The binder, a nanobody, covers a patch of strands and loops on a bacterial cupin domain protein, where aromatic side chains lie among lysines, and extends along a segment near the protein's C terminus. All structures and binding effects described here are computed, not measured, and may be mistaken.

Target sequence: MKTARLDDMVKGWFIGNFDPSLAKTEDVEVAVKRYDRGDSEARHFHKIATEYTVVVQGRIRMNGVEYGAGDIIVMEPGEATDFECLENDSVNVVVKIPGARNDKYMGIARQE

Starting nanobody: ELQLVESGGGLVQAGGSLTVSCAASGFLSEYINVGWSRQAPGKERELVAAIDSDGETDYADTVKGRFTISRDNAKNTLYLQMNSLKPEDTAMYYCAAQRPDESGHSDGVETYWGQGTQVTVSG

A model of the two together, with the target as the first chain:
């Protein structure tokens, strides 16, 4: 049996091909991320990974749509997304399949 | 540490052309993603053109067909050629460069910004 603390991980990432990691693999990256109101990420996209975001608690906004506990958001390769946290102590689980280093690109806003 | 310095901004008449440049103190080829953003008064900064390490380009719909991004790795310089300029293109234009941070995970990036160069389109 092996144990660790989330606070010792870099930005909540605890599985994947990086350090620290509890399981080094290129198959997947997994994180638990905690945010406070006003935390944000600029628009970006991935070329390789599909990203799954599970909202565990709190509220967030992605691409202008609000999500709460129990919602799952899937971003395919090439889909641009932004992020804004709307409620203190919001918690997400993030899964990327496959794992990919250097896979975050600046995203251009698209008109529909 | 990377420093980015923009130049070439100025006042131009509507329908005119202007080229802005971004000189990098390091090697642009080390950065996976470089581009130009702009910020008009009272608006959020928006990315209008990007070019990746493979040379693939992308443009915002509002500038597509009028703006061309390019880079010269030998001179460590990024360019934005702006044609058919409109008053709506008036903004501070910023060069940006992005590289992986030391963490190694897919979300780990460092982004560097220049101080900006003003482009004003009258008419």
């Amino acid at each position: 049996m092996k144990t660790a603390r989330l606070d010792d991980m870099v930005k909540g990432w605890f599985i994947g091909n990086f350090d620290p990691s509890l399981a080094k693999t290129e198959d997947v990256e997994v994180a638990v991320k905690r945010y406070d109101r006003g935390d944000s990420e600029a628009r970006h996209f991935h070329k390789i990974a599909t990203e799954y975001t599970v909202v565990v608690q709190g509220r967030i906004r992605m691409n202008g749509v609000e999500y709460g506990a129990g919602d799952i958001i899937v971003m395919e390769p090439g889909e641009a997304t932004d992020f804004e946290c709307l409620e203190n102590d919001s918690v997400n689980v993030v899964v990327k399949i496959p794992g990919a280093r250097n896979d975050k690109y600046m995203g251009i806003a698209r008109q529909e | 540490e990377l420093q980015l310095v923009e130049s070439g901004g100025g006042l131009v008449q509507a329908g005119g052309s202007l080229t802005v440049s971004c000189a990098a103190s390091g090697f642009l080829s080390e950065y996976i993603n470089v581009g130009w953003s702009r910020q008009a008064p009272g608006k959020e900064r928006e990315l209008v053109a990007a070019i990746d390490s493979d040379g693939e380009t992308d443009y915002a719909d509002t500038v597509k067909g009028r703006f061309t991004i390019s880079r010269d790795n030998a001179k460590n310089t990024l360019y934005l050629q702006m044609n058919s300029l409109k008053p709506e293109d008036t903004a501070m234009y910023y060069c940006a460069a992005q590289r992986p941070d030391e963490s190694g995970h897919s979300d780990g990036v460092e982004t560097y910004w220049g101080q900006g160069t003003q482009v004003t389109v009258s008419g």

Numbering is sequential along each chain, not by an antibody scheme, and residues belong to the binder unless labelled as the target's. Each variant is made from the parent, the best design so far.

The first variant is Pro100Met + Gly108Glu, both in CDR3. Pro100 rests against target Asn102, while Gly108 has no stable contact. The variant is predicted to bind more tightly and becomes the parent. Met100 only grazes target Asn102, but Glu108 lies against target Lys11 and Trp13, hydrogen-bonds to the tryptophan and forms a salt bridge with target Lys33. An acid reaching this basic patch plausibly explains the gain, although the two substitutions are not separated.

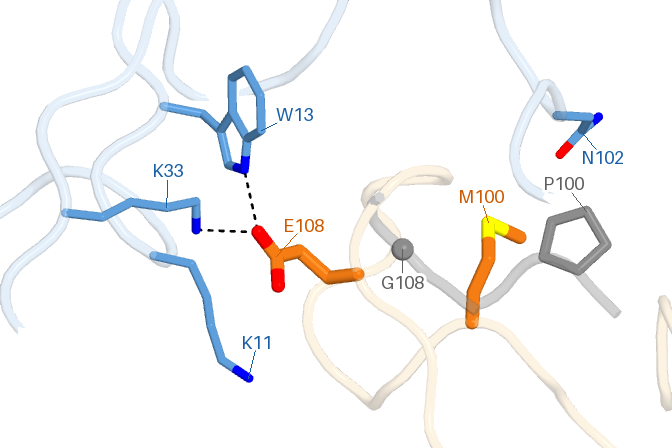
Pro100Met + Gly108Glu, with old side chains in gray, new ones in orange, and target Lys11, Trp13, Lys33 and Asn102 in blue. In every panel, a dashed line is a polar contact in that particular model; the description keeps to bonds found in a majority of the models.

Glu108Asp + Val109Thr shortens that acid and adds a hydroxyl where Val109 meets target Lys104. Against the parent, its predicted binding is judged far worse. No reliable pose emerges, so contacts cannot explain the loss; aspartate may fall short of the target's lysines, or threonine may spoil a nonpolar contact.

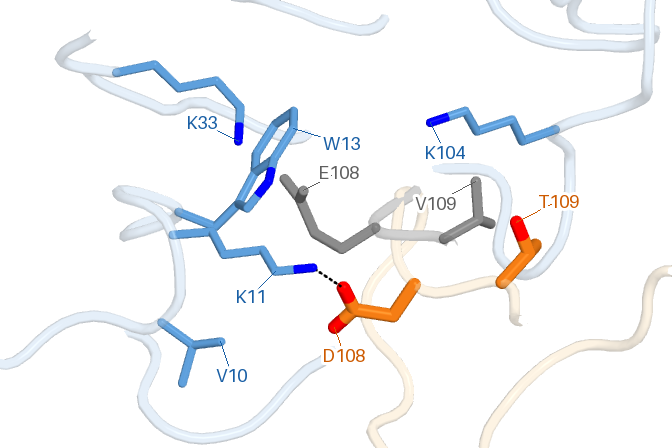
Glu108Asp + Val109Thr, with target Lys11, Trp13, Lys33 and Lys104.

In Ser103Ile + Asp107Gln, the outgoing serine only brushes target Val10. The aspartate contacts target Trp13, hydrogen-bonds to target His46 and Lys104, and pairs with target Lys96, despite the nearby negative charge of target Glu51. The variant underperforms the parent in the prediction. Ile103 finds no lasting partner, and Gln107 bonds to target Glu29, Lys96 and the backbone of target Ala100. These neutral bonds may not make up for the lost salt bridge, and Glu108 also loses its packing against target Trp13.

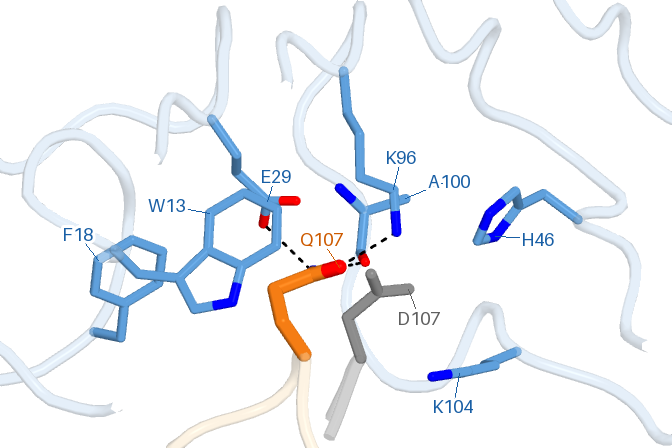
Asp107Gln, with target Trp13, Glu29, His46, Lys96 and Ala100.

Asp107Gly removes the same side chain from between target Lys96 and Lys104, with no other change. Relative to the parent, it makes a far poorer predicted binder. The complex cannot be modelled with confidence, which suggests that the aspartate anchors CDR3.

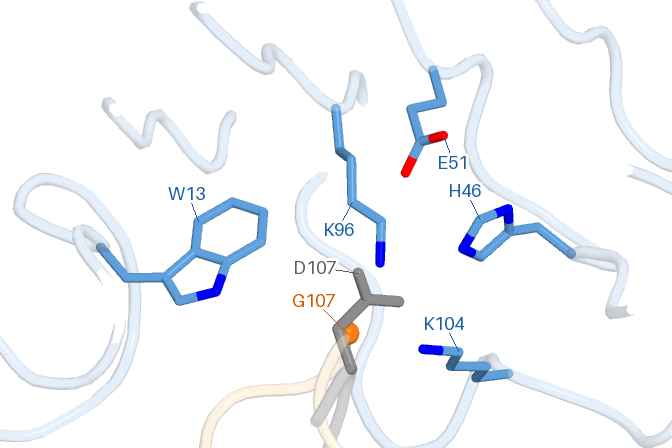
Asp107Gly, with target Trp13, His46, Glu51, Lys96 and Lys104.

Asn33Ser + Asp52Tyr alters CDR1 and CDR2. Asn33 touches target Met106 and bonds to the backbone of target Lys104; Asp52 pairs with target Lys47 and touches target Tyr105. The variant is predicted to bind more tightly, and both substitutions are carried forward. Both new residues hydrogen-bond to the backbone of target Met106, and Tyr52 lies against target Phe45 and Tyr105. Aromatic packing and backbone bonds together appear to outweigh the salt bridge given up.

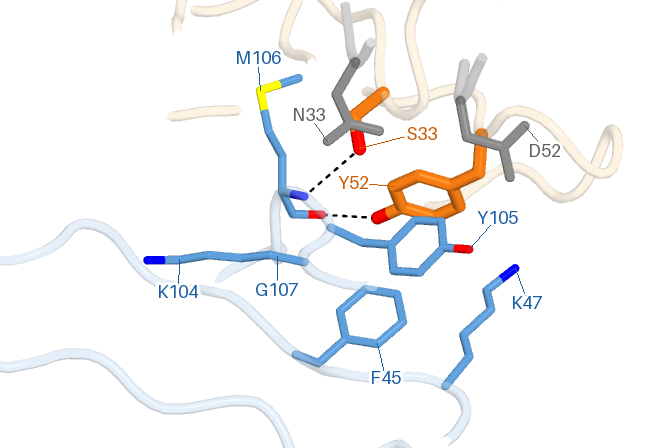
Asn33Ser + Asp52Tyr, with target Phe45, Lys47, Tyr105 and Met106.

Ile32Arg + Glu108Gly replaces an isoleucine lying on target Asn102 and Tyr105, and the glutamate that now pairs with target Lys11 and Lys33. Its computed binding is far worse than the parent's. Arg32 keeps both neighbours and adds hydrogen bonds to them, whereas Gly108 hardly reaches the target. Losing the glutamate's contacts is the likelier cause, though the arginine may contribute.

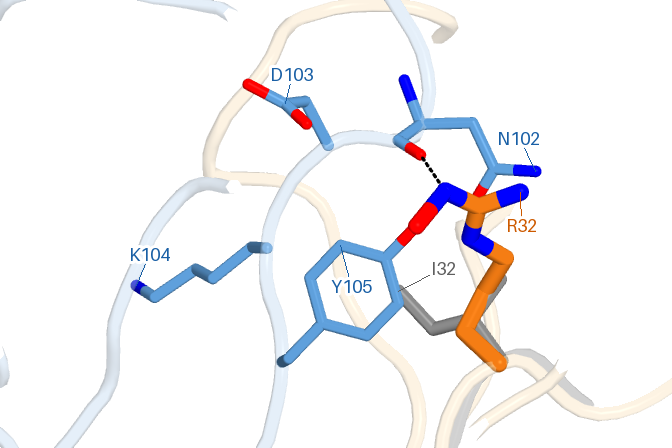
Ile32Arg, with target Asn102, Asp103, Lys104 and Tyr105.

Tyr59Lys changes a CDR2 residue that only skims target Ile108. It is predicted to underperform the parent by a wide margin. The lysine makes equally little contact, while elsewhere Ser33 loses its bond to target Met106 and Ser106 its bond to target Glu29. The local contacts do not explain so large an effect.

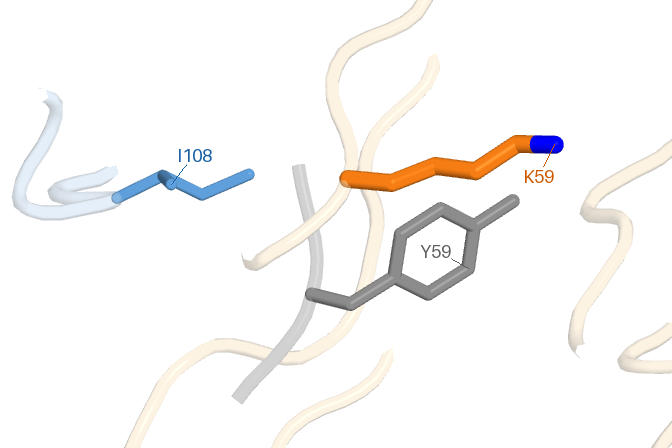
Tyr59Lys, with target Ile108.

Ser103Ile + His105Tyr alters the serine near target Val10 and a histidine nestled against target Val10, Trp13 and Phe18. The result is an equivalent predicted binder, and the parent is retained. Ile103 remains peripheral; the new tyrosine keeps the histidine's packing and bonds to the backbone of target Asp19. This hydrophobic patch seems to accept either ring.

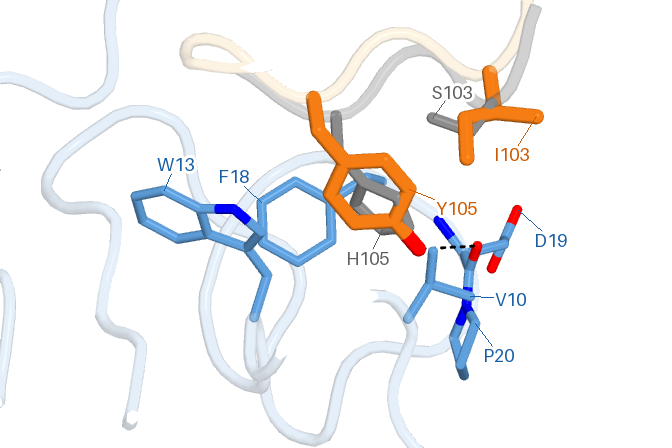
Ser103Ile + His105Tyr, with target Val10, Trp13, Phe18 and Asp19.

Tyr59Val + Gly104Glu replaces two lightly engaged residues, the tyrosine beside target Ile108 and the glycine beside target Phe18 and Arg101. The variant is expected to bind much like the parent and is not kept. Val59 stays marginal, and Glu104 meets target Val10. Position 59 apparently needs no ring, so the earlier loss may reflect lysine itself, perhaps its charge near target Arg110.

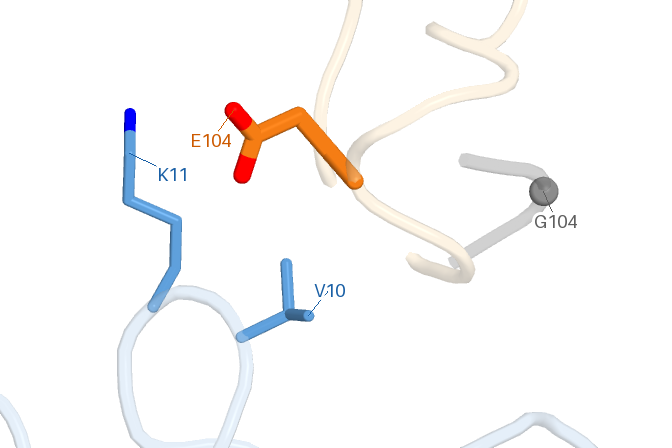
Gly104Glu, with the old binder laid onto the new pose beside target Val10 and Lys11.

Ser33Tyr + Gln98Ala changes two residues that contact target Met106, the serine also bonding to its backbone. Predicted binding is judged worse than the parent's. Tyr33 keeps the packing without the bond, and Ala98 loses contact. Tyr52 also leaves target Phe45, and Asp54 no longer pairs with target Lys47, suggesting that the bulkier ring, the missing glutamine or both disturb CDR2.

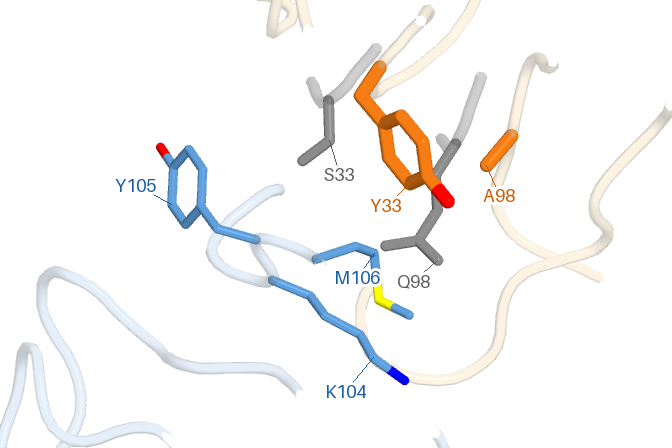
Ser33Tyr + Gln98Ala, with target Lys104, Tyr105 and Met106.

Ala96Arg + Asp101Lys puts positive charges where the alanine lightly touches target Met106 and the aspartate approaches target Lys11. The pair falls far behind the parent in the prediction. No dependable pose is available, but arginine may crowd the methionine, and added positive charge probably suits this lysine-rich surface poorly.

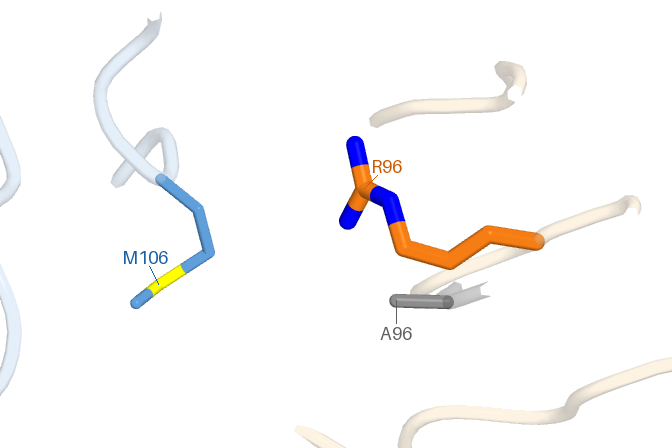
Ala96Arg, with target Met106.

Ser106Ile + Asp107Gln replaces a serine that bonds to target Glu29, Lys96 and the backbone of target Ala100, along with the aspartate paired with target Lys96. Relative to the parent, it makes a much poorer predicted binder, with no trustworthy pose. The earlier Gln107 variant retained a pose, so branched bulk at 106 may add to the damage, although the parents differ.

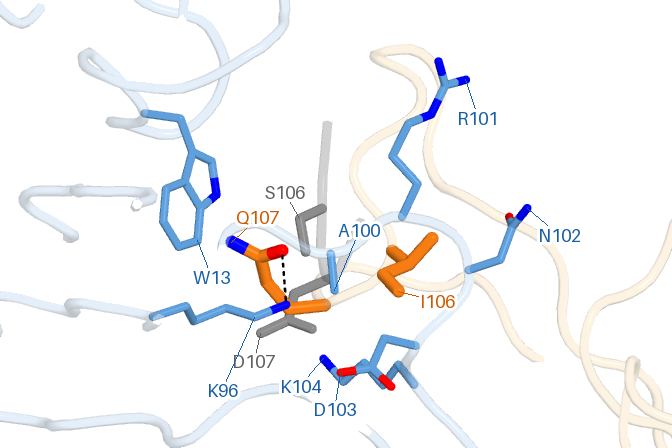
Ser106Ile + Asp107Gln, with target Trp13, Lys96, Ala100 and Lys104.

Ser106Gly removes that hydrogen-bonding serine side chain alone. The variant is predicted to bind more tightly and becomes the parent. Gly106 only brushes target Trp13, Phe18, Glu29 and Lys96, but His105 gains a bond to the backbone of target Pro20, and Asp107 moves its salt bridge from target Lys96 to target Lys104. Glycine's small size and backbone freedom may let its neighbours settle better.

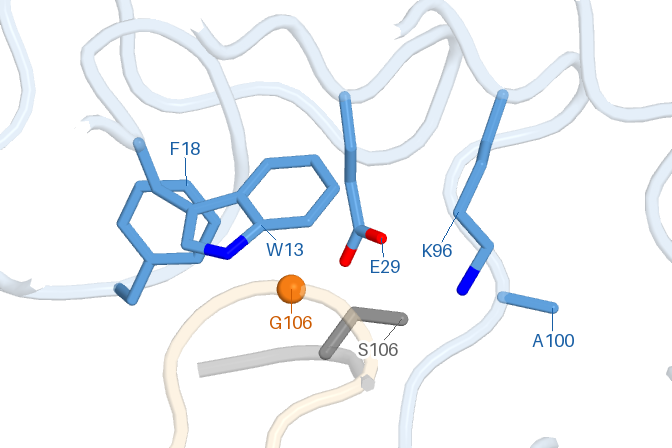
Ser106Gly, with target Trp13, Phe18, Glu29, Lys96 and Ala100.

Tyr52Asp + Gly106Pro removes the ring lying on target Phe45 and Tyr105 and stiffens the loop at the lightly engaged glycine. Against the parent, its computed binding is worse. Asp52 regains target Lys47 and Pro106 contacts target Phe18 and Glu29, but His105 loses its bonds to the backbone of target Asp19 and Pro20. Either lost aromatic packing or a constrained loop could be responsible.

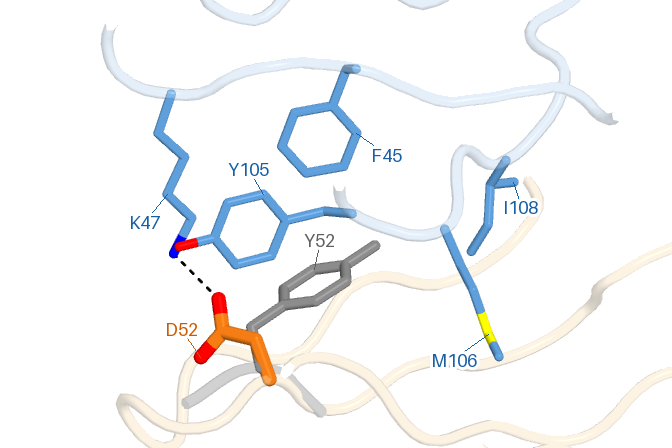
Tyr52Asp, with target Phe45, Lys47, Tyr105 and Met106.

In Ile32Val + Met100Phe, the outgoing isoleucine contacts target Asn102 and Tyr105, and the methionine now lies along target Arg101 and Asn102. The variant is predicted to underperform the parent greatly. Val32 retains only target Tyr105, while Phe100 trades target Arg101 for target Asp103 and Lys104. This loop of the target may fit longer, aliphatic side chains better than a valine and a rigid ring.

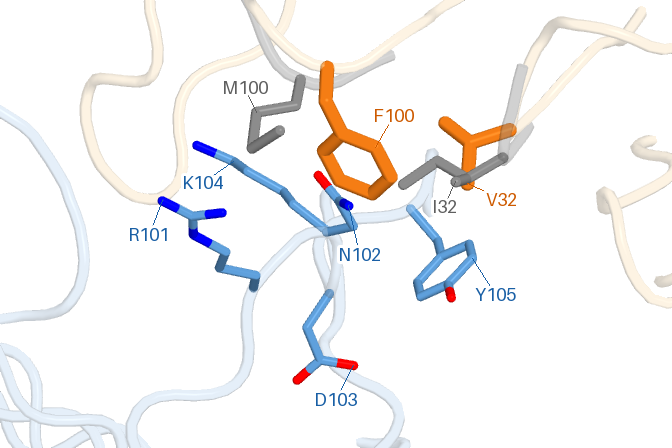
Ile32Val + Met100Phe, with target Arg101 through Tyr105.

Asp58Asn + Met100Tyr changes the same methionine and neutralizes an aspartate that touches target Ile108 and pairs with target Arg110. Relative to the parent, it gives a far poorer predicted binder. Asn58 keeps the packing but not the salt bridge. Tyr100 bonds to the backbone of target Asn102, Asp103 and Lys104 but, like phenylalanine, leaves target Arg101. The cost may come from the lost charge, the ring or both.

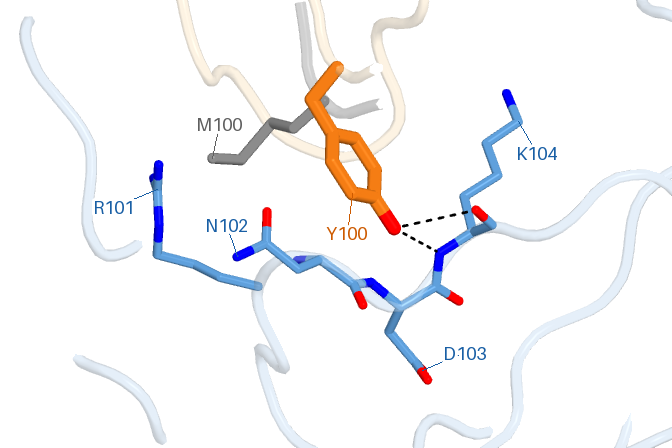
Met100Tyr, with target Arg101 through Lys104.

Val34Tyr enlarges a CDR1 residue that scarcely reaches target Met106. The variant is predicted to bind far more loosely than the parent. Tyr34 gains no contact, while His105 loses its bonds to the target backbone and Asp107 rearranges. The effect is probably indirect, perhaps through crowding within the nanobody.

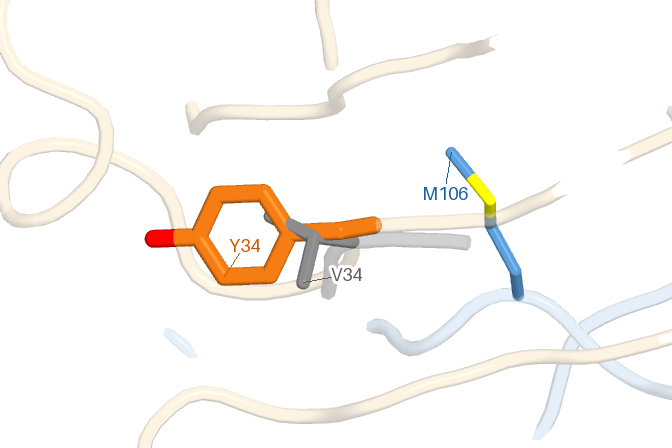
Val34Tyr, with target Met106.

The best design overall is the Ser106Gly variant, which carries Asn33Ser + Asp52Tyr + Pro100Met + Ser106Gly + Gly108Glu. It is predicted to bind far better than the starting nanobody, and its interface is modelled with moderate confidence.

Final sequence: ELQLVESGGGLVQAGGSLTVSCAASGFLSEYISVGWSRQAPGKERELVAAIYSDGETDYADTVKGRFTISRDNAKNTLYLQMNSLKPEDTAMYYCAAQRMDESGHGDEVETYWGQGTQVTVSG

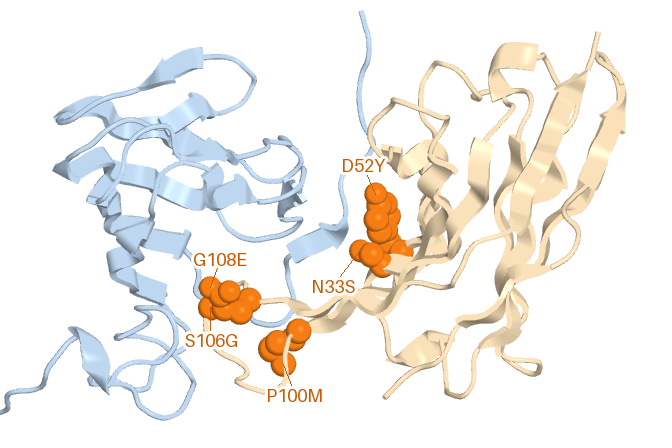
The final complex, with the target in pale blue, the binder in pale orange and the side chains that differ from the start as orange spheres.

The predictions favor an acidic CDR3 facing the target's lysines. Asp107, beside target His46, Lys96 and Lys104, has the most direct support, and paired substitutions point to a full-length Glu108 reaching target Trp13 and Lys33. Next to these, glycine is preferred at 106, and histidine or tyrosine at 105 covers target Val10, Trp13 and Phe18. Along the target's C-terminal segment, where the evidence comes mainly from pairs, the favored set is aliphatic Ile32 and Met100 around target Asn102, small polar Ser33 and aromatic Tyr52 bonding to the backbone of target Met106, and acidic Asp58 opposite target Arg110.

The predictions argue against removing these acids, adding positive charge at 59 or at 96 and 101 together, and placing an aromatic ring at 34 or, less certainly, at 33 or 100. They also caution that extra hydrogen bonds need not improve a design, and that a position with little target contact is not necessarily free to change.